Replacements in a minibinder directed at a PepSY-like domain protein

The target was a putative beta-lactamase-inhibitor-like, PepSY-like domain-containing protein from a Pseudomonadota bacterium, and the sequence used may represent a single domain of it. Its binding site lay mainly on beta strands rich in aspartate and glutamate, with a histidine and a few arginines among or beside the acids.

Target sequence: MALLLPGWAAADEKVPVDKLPQAVRAAIEQRFPGAELLKAERDVHRGQIEYEVKLRHEGRRYEVEVLENGEIRDIDRDD

Starting binder, 93 residues: QLSLAATNVAIAGFKELKRQPGLSEEDRKLLRSAKTLFKRIRADLKKNPGPLPGYSPEQEALLRQIAATVDRAAETGDATEVIELIRKLNALN

In silico complex, binder last:
């Protein structure tokens, strides 16, 4: 019953960047060495936990969607 | 009125659609921009449930239509109608 809470299909939650899973932080550091992490949200959709991380790297802003296991699903560059 | 639940479903649908292979870069950017817009709407609704100040009834009706359409489009994988509706919304300002 707890697994069927209202909003379970598309829940979102702000997450402090220093509380991101190690696999997520490692994947971002590998792809964007030295990036400044700005904001993060945790989303659950269709049984997958996904993080949406806003960062700045080499003067540009990015929004990265990454699974909790570190797999990057999308990178959007805010020119 | 556009509900918080519908907004959450739409955001998830935009995430799936914008990841499709074969989309033009222009269409992908429109879907990403629509996701960003709906995230702003979600934040506003969390703060202040009810009508969206600064949107006309026509714009709100179109936002509801976009939300319903993107949910269905995420299931079929066909973004054509969603893209058309987003362009229509952009033409309204």
């Amino acid at each position: 019953m707890a697994l069927l809470l209202p909003g379970w299909a598309a829940a979102d939650e702000k997450v402090p960047v220093d509380k991101l899973p190690q696999a997520v932080r490692a994947a971002i550091e590998q792809r964007f060495p030295g990036a400044e992490l700005l904001k993060a949200e945790r989303d659950v959709h269709r049984g997958q936990i996904e993080y949406e991380v806003k960062l700045r790297h080499e003067g540009r802003r990015y929004e990265v969607e990454v699974l909790e296991n570190g797999e990057i699903r999308d990178i959007d560059r805010d020119d | 009125q556009l509900s918080l639940a519908a907004t959450n479903v739409a955001i998830a649908g935009f995430k799936e659609l914008k990841r499709q292979p074969g989309l033009s870069e222009e269409d992908r950017k429109l879907l990403r921009s629509a996701k960003t817009l709906f995230k702003r709407i979600r934040a506003d609704l969390k703060k202040n449930p009810g009508p969206l100040p600064g949107y006309s009834p026509e714009q709100e009706a179109l936002l509801r239509q976009i939300a319903a359409t993107v949910d269905r489009a995420a299931e079929t994988g066909d973004a054509t109608e969603v893209i058309e509706l987003i362009r229509k919304l952009n033409a309204l300002n």

All structures and outcomes described here came from model predictions, and none was measured in an experiment.

The starting binder met the site with two helices. On helix 1, Ala12 rested against target His45 and Glu16 hydrogen bonded to it. Salt bridges joined binder Lys15 to target Asp43 and Glu50, Lys18 to target Glu65 and Asp74, and Arg19 to target Glu50 and Glu65. On helix 2, binder Arg32, Lys35, Lys39, Arg42 and Lys46 each paired with target carboxylates. Every round applied one or more replacements to the best design so far, called the reference, and compared the variant with it. The starting design was the first reference.

Round 1. With A12D made in helix 1, recognition of the target was predicted to continue essentially unaltered. Binder Ala12 had simply leaned on target His45, whereas the aspartate kept that contact and added a hydrogen bond to the same residue. Binder Glu16 also came to rest against target Arg46. The new bond may only have repaid the cost of drawing a carboxylate out of water, and the replacement was not kept.

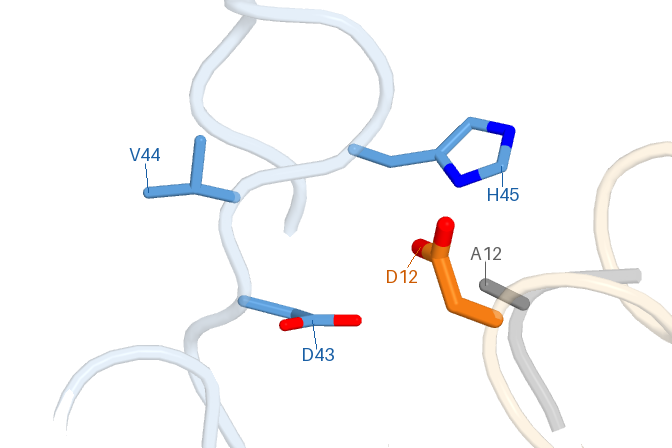
A12D beside target Asp43, Val44 and His45, with the old side chain in gray, the new one in orange and the target residues in blue. Here and below, any dashes link polar atoms that lie close in one sampled model; some don't hold up in repeat predictions, and the text doesn't count them.

Round 2. For R19Y/R32F, the computed verdict was that binding fell sharply. Binder Arg19 had bridged target Glu50 and Glu65, despite lying against the like-charged target Arg73. Binder Arg32 had bridged target Asp74 and Asp76 and hydrogen bonded to the backbone of target Ile75. The variant could not be placed reliably on the target, plausibly because neutral rings cannot form those ion pairs, although the share of each replacement was unresolved. The reference stood.

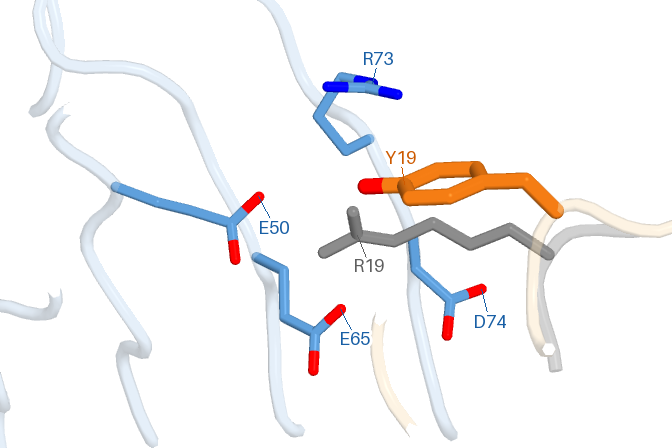
R19Y, with the variant laid onto the reference pose, near target Glu50, Glu65, Arg73 and Asp74.

Round 3. Our calculations indicated that R32H/K39W strongly disfavored complex formation. Both replacements lay in helix 2, where binder Lys39 had paired with target Glu41, Glu52 and Glu63. Histidine is shorter than arginine and mostly uncharged at neutral pH, while tryptophan is bulky and neutral. No dependable complex emerged, perhaps because two acidic patches lost their partners at once, and the pair was discarded.

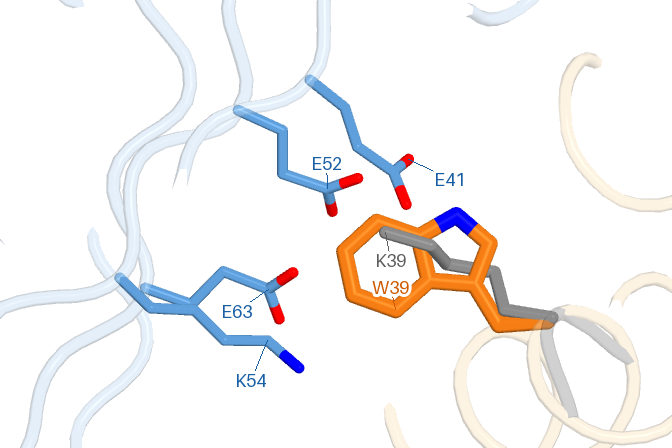
K39W, superimposed on the reference pose, among target Glu41, Glu52, Lys54 and Glu63.

Round 4. K29R rendered the binder neither more nor less potent in predicted binding. Neither lysine nor arginine held a lasting contact with the target from this helix 2 position. Binder Lys35 lost its salt bridge to target Glu52, at no evident cost, and the reference was retained.

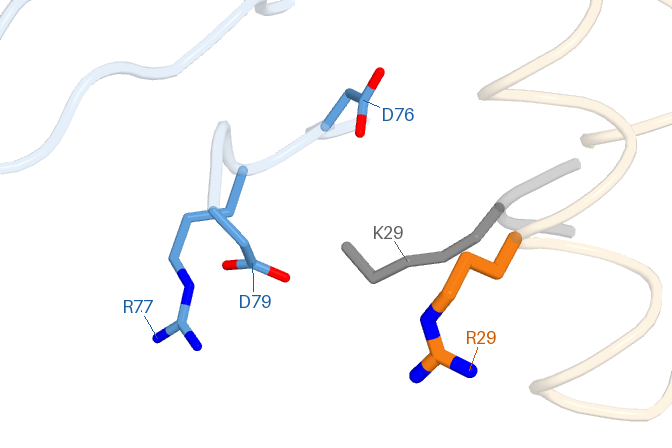
K29R shown with target Asp76, Arg77 and Asp79.

Round 5. Carrying R19K/R32K, the design was expected to be a far weaker binder than the reference. Both positions remained positive, yet the model found no trustworthy bound arrangement, and the variant was dropped. Charge alone therefore seemed insufficient at one or both sites. The guanidinium group of arginine reaches farther and offers more hydrogen bond donors than the amine of lysine, which may have mattered in spanning neighboring target carboxylates.

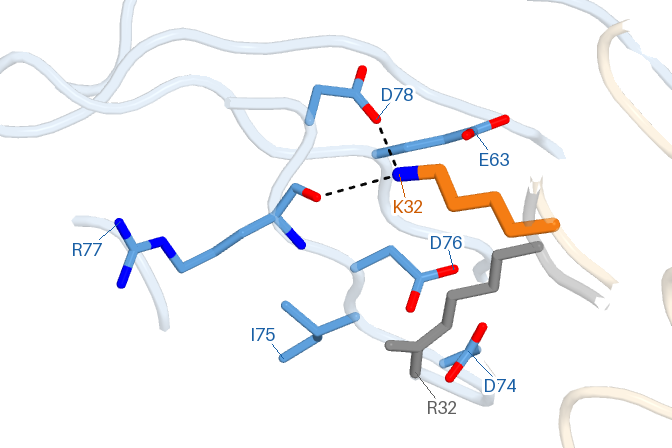
R32K shown with target Glu63 and the stretch from Asp74 to Asp78.

Round 6. The K18R/R32E variant showed greatly reduced binding in the model. Binder Lys18 had paired with target Glu65 and Asp74, and arginine preserved its charge. Glutamate at binder position 32, however, put an acid where target Asp74 and Asp76 had met a base. Repulsion there was the likelier cause, but the replacements were not separated and the bound geometry was uncertain. Neither was kept.

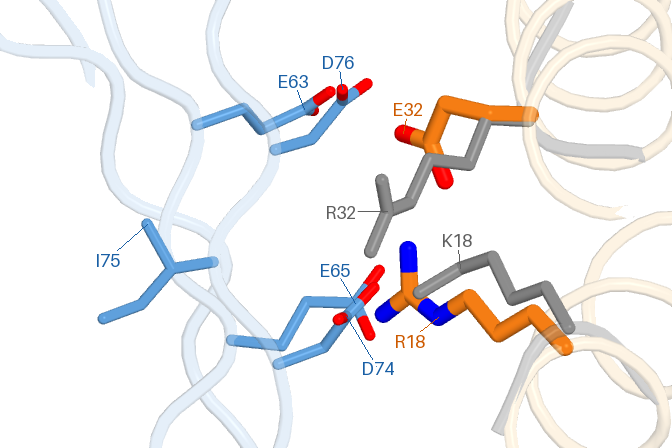
K18R/R32E, laid onto the reference pose, near target Glu63, Glu65, Asp74, Ile75 and Asp76.

Round 7. Once K15A was made, recognition of the target was predicted to deteriorate severely. The methyl group of alanine could not reproduce the salt bridges from binder Lys15 to target Asp43 and Glu50, and the complex was no longer well defined. Because this replacement stood alone, the loss could be assigned to this helix 1 position, probably through its ion pairs. Lys15 stayed.

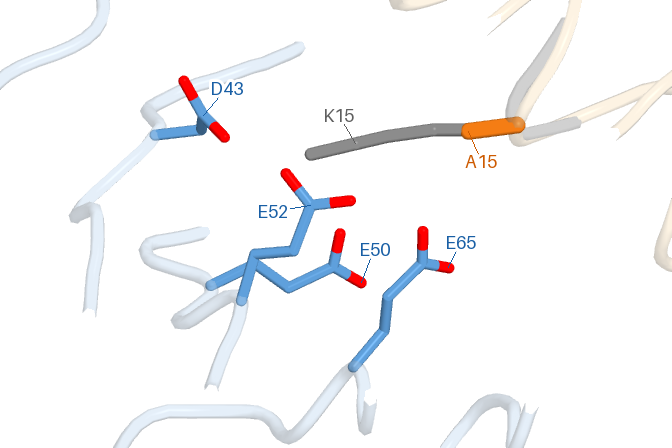
K15A, overlaid on the reference pose, facing target Asp43, Glu50, Glu52 and Glu65.

Round 8. The call for K29R/D71A was that predicted binding stayed flat. Neither binder position 29 nor position 71, in helix 3, engaged the target consistently before or after. Binder Glu16 gained contact with target Arg46 while binder Ala12 drew away from target His45, small adjustments that brought no net advantage. The reference was unchanged.

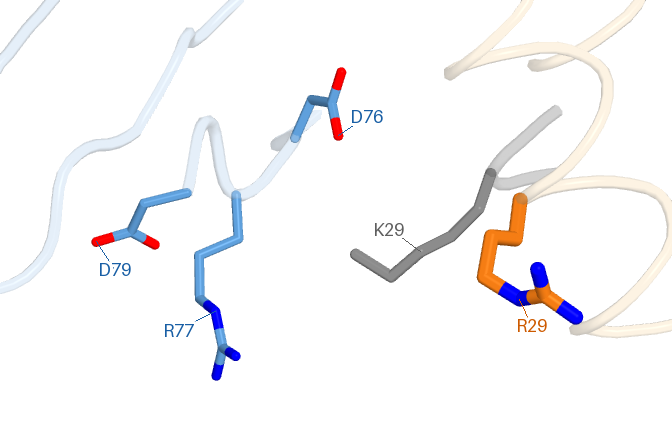
K29R in the K29R/D71A variant, with target Asp76, Arg77 and Asp79.

Round 9. The calculations indicated that V9E/R19E heavily disfavored association with the target. Binder Val9 had made no persistent contact, but the charge reversal at binder position 19 would have confronted target Glu50 and Glu65 with another carboxylate. Any attraction to the nearby target Arg73 apparently failed to compensate. With no reliable complex and a second acid added to helix 1, this reading remained an inference. The variant was set aside.

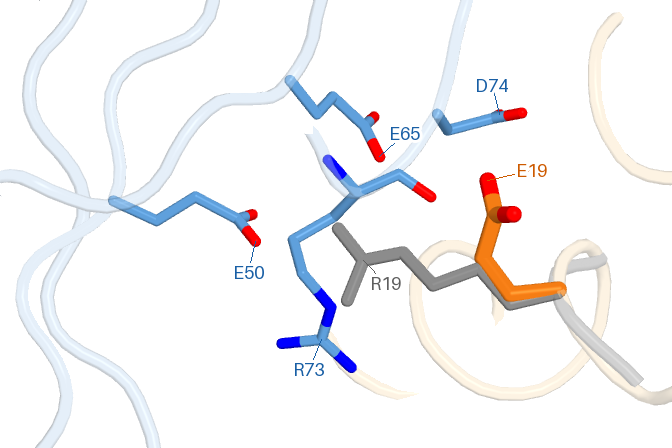
R19E, placed on the reference pose, near target Glu50, Glu65, Arg73 and Asp74.

Round 10. R32A rendered the binder less potent in modelled binding. Truncation removed the side chain that had engaged target Asp74, Asp76 and the Ile75 backbone, and the placement of the binder became uncertain. Arg32 thus contributed in its own right in this design, and it was retained. The decline was plain, though smaller than those of the earlier double replacements that included this position.

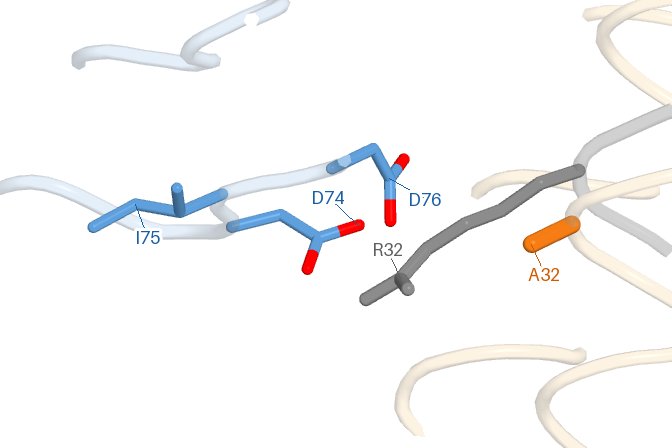
R32A opposite target Asp74, Ile75 and Asp76.

Round 11. Carrying A12D/R32F, the design was predicted to be a much weaker binder than the reference. No credible bound structure was obtained, and the pair was rejected. Since A12D alone had been neutral, suspicion fell on the exchange of the salt-bridging binder Arg32 for an uncharged ring, although an unfavorable interplay of the two replacements could not be excluded.

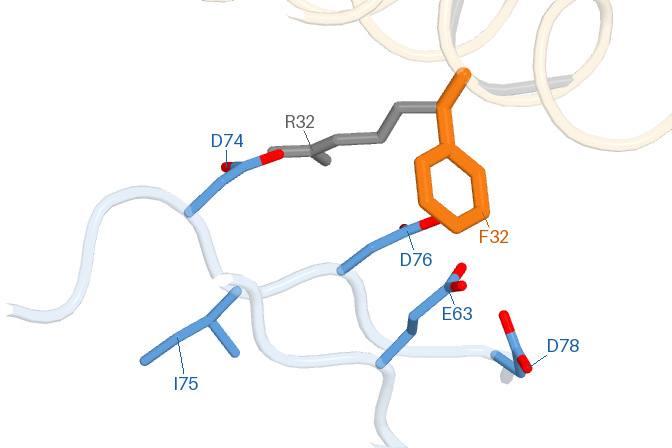
R32F, superimposed on the reference pose, with target Glu63, Asp74, Ile75, Asp76 and Asp78.

Round 12. The E16D variant showed improved predicted binding. Shorter by one methylene group, binder Asp16 kept the hydrogen bond to target His45 and formed a salt bridge with target Arg46. Binder Lys15 now lay against target His45, binder Ala12 lost its hold on that residue, and binder Lys39 gained a bridge to target Asp12. As the charge was unchanged, the benefit probably came from better placement of the carboxylate. This variant became the reference.

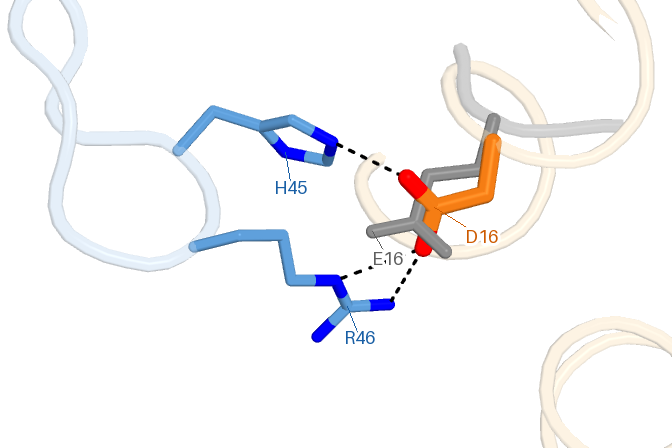
E16D next to target His45 and Arg46.

Round 13. When A12D/L63M was added, recognition of the target was predicted to improve. Binder Ala12 had only grazed target His45 and Arg46. The aspartate nestled against both, with a backbone-mediated hydrogen bond to His45 and a hydrogen bond to the backbone of Arg46. Binder Arg19 also gained a hydrogen bond to target His45, and binder Arg42 a salt bridge to target Asp43. Binder position 63, in helix 3, made no stable contact as either residue. The contacts pointed to A12D, perhaps better seated beside Asp16 than it had been in round 1, but an indirect effect of L63M remained possible. Both were carried forward.

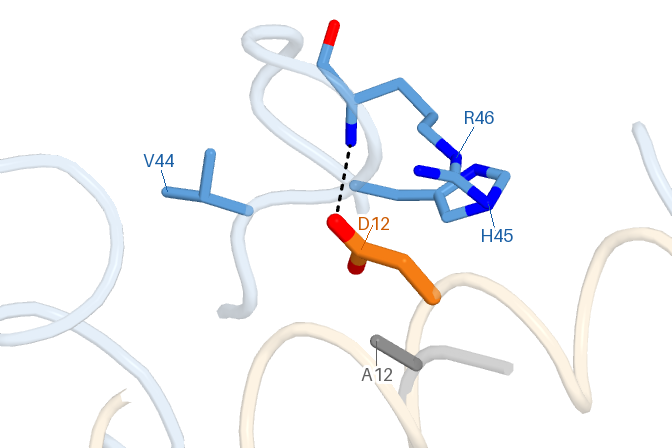
A12D beside target Val44, His45 and Arg46.

Round 14. For D16Q/K18N, the prediction was that binding dropped steeply. Binder Asp16 had engaged target His45 and Arg46, while binder Lys18 by now bridged target Glu65, Asp74 and Asp76. Amides can hydrogen bond but cannot form salt bridges, which may explain why the variant had no well-defined position on the target. The loss could not be divided between the replacements, and the reference stood.

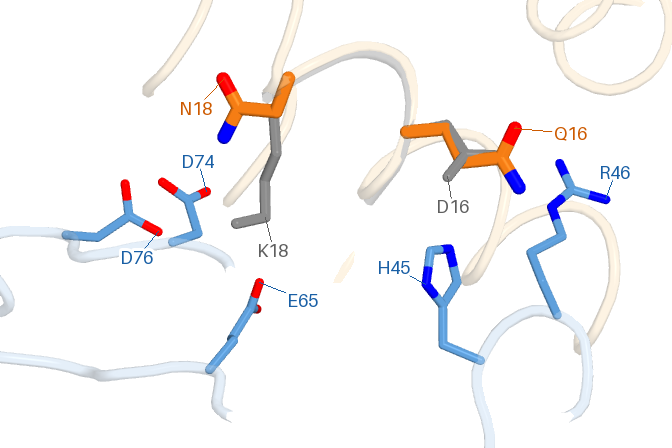
D16Q/K18N, laid onto the reference pose, with target His45, Arg46, Glu65, Asp74 and Asp76.

Round 15. Our calculations indicated that L4I was neutral toward complex formation. Near the start of helix 1, neither leucine nor its beta-branched isomer maintained contact with the target, so there was little for the exchange to alter. It was not adopted.

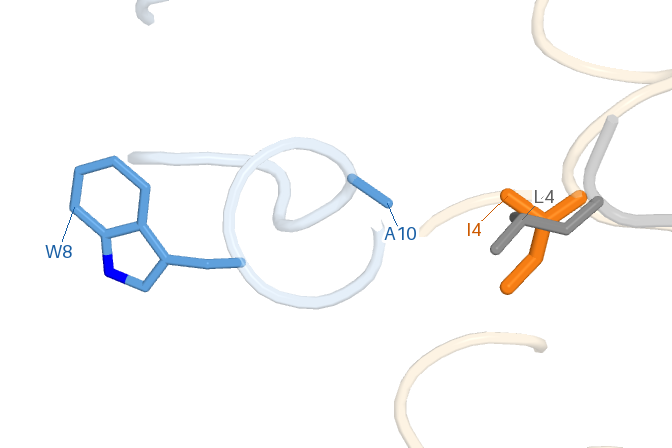
L4I shown with target Trp8 and Ala10.

Round 16. K29R/R32F rendered the binder more potent in predicted binding. In this reference, binder Arg32 had shifted from its starting contacts, bridging target Glu63, Asp76 and Asp78 and hydrogen bonding to the backbone of target Arg77. Phe32 lay against the same acidic residues without ion pairing, and binder Arg29 took over the bond to the Arg77 backbone. Binder Lys18 settled against target Asp76, and binder Asp12 exchanged its backbone-mediated bond to target His45 for another hydrogen bond to that residue. Earlier, K29R had been neutral and both variants containing R32F had fared very poorly. The ring may therefore have needed Arg29, the altered seating of the binder, or both. The pair entered the reference together.

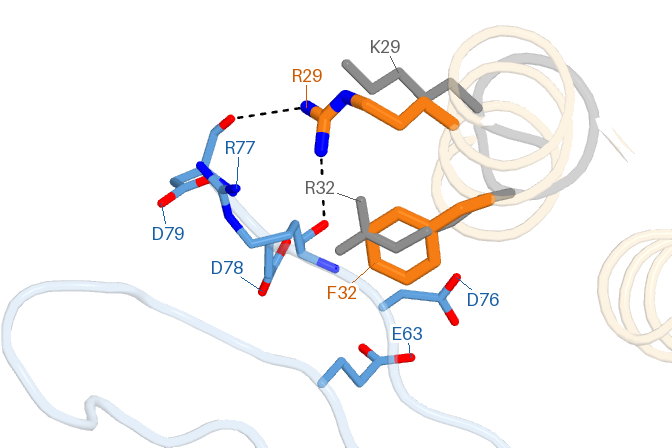
K29R/R32F with target Glu63, Asp76, Arg77, Asp78 and Asp79.

Round 17. Carrying K39L, the design was expected to bind far more weakly than the reference. Binder Lys39 had bridged target Asp12, Glu41, Asp43 and Glu52, whereas leucine merely brushed the last two. Binder Arg42 lost its bridge to target Asp12, and binder Lys18 its close fit against target Asp76. New bridges from binder Arg42 and Lys46 to target Glu13 did not make up the deficit. The acidic cluster appeared to need a positive group, which an aliphatic side chain could not supply, and Lys39 was kept.

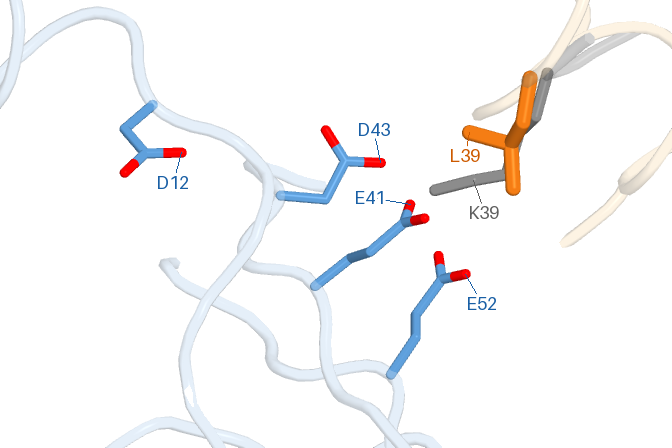
K39L facing target Asp12, Glu41, Asp43 and Glu52.

Round 18. The D16W/K18D variant showed drastically reduced binding in the calculations. Tryptophan removed the carboxylate that had paired with target Arg46, and aspartate at binder position 18 directed negative charge toward target Glu65, Asp74 and Asp76. Either change might have accounted for the absence of a convincing complex, and neither was retained.

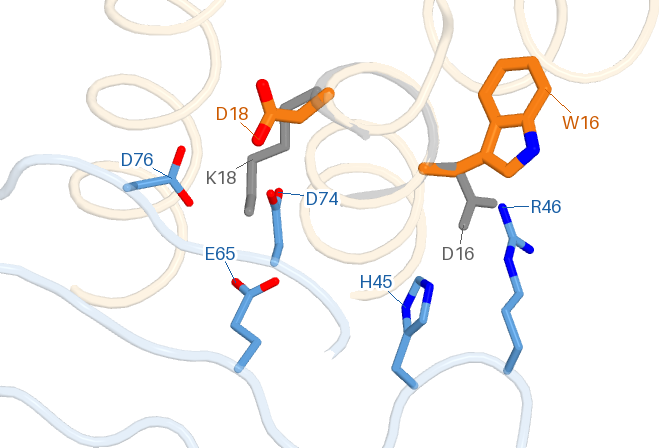
D16W/K18D, overlaid on the reference pose, near target His45, Arg46, Glu65, Asp74 and Asp76.

The best design overall was the reference established in round 16. It carried A12D/E16D/K29R/R32F/L63M, its interface was modelled with confidence, and its predicted binding was far better than that of the starting design.

Final binder sequence: QLSLAATNVAIDGFKDLKRQPGLSEEDRRLLFSAKTLFKRIRADLKKNPGPLPGYSPEQEALMRQIAATVDRAAETGDATEVIELIRKLNALN

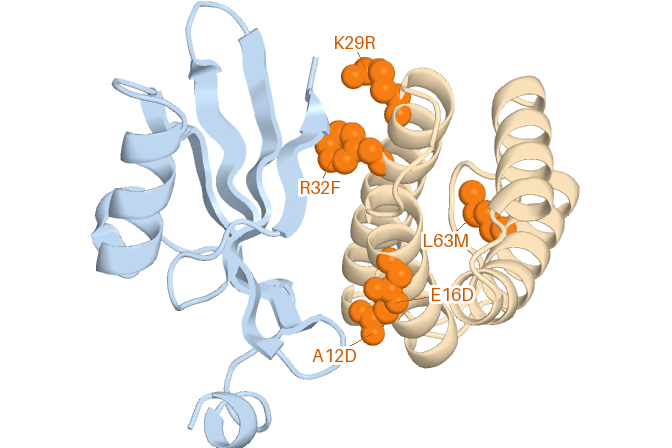
The whole final complex, with the target in pale blue, the binder in pale orange and the side chains that differ from the start as orange spheres.

Taken together, the predictions favored a binder that presented long, positive side chains to the acidic strands. The clearest evidence, from single replacements, concerned binder Lys15, which finally paired with target Glu50 and Glu52, and binder Lys39, in the cluster around target Glu41 and Asp43. Binder Lys18 and Arg19, near target Glu65, also appeared important, though they were changed only alongside other positions. Binder Arg28, Lys35 and Arg42 supplied further salt bridges, and Lys46 a hydrogen bond to the backbone of target Ala11, but none of these was varied.

Two regions favored different chemistry. Opposite target His45 and Arg46, the predictions preferred short acids, with aspartate at binder position 16 and, in its company, at position 12. Near target Asp76 to Asp78, they favored binder Phe32 together with Arg29, in a design where binder Arg28 held the contacts to target Asp74, Ile75 and Asp76 that Arg32 had made at the start. The predictions argued against stripping the charge from binder Lys15 or Lys39, placing acids at positions 18, 19 or 32, treating lysine as interchangeable with arginine, and removing Arg32 before the surrounding interface could support its loss.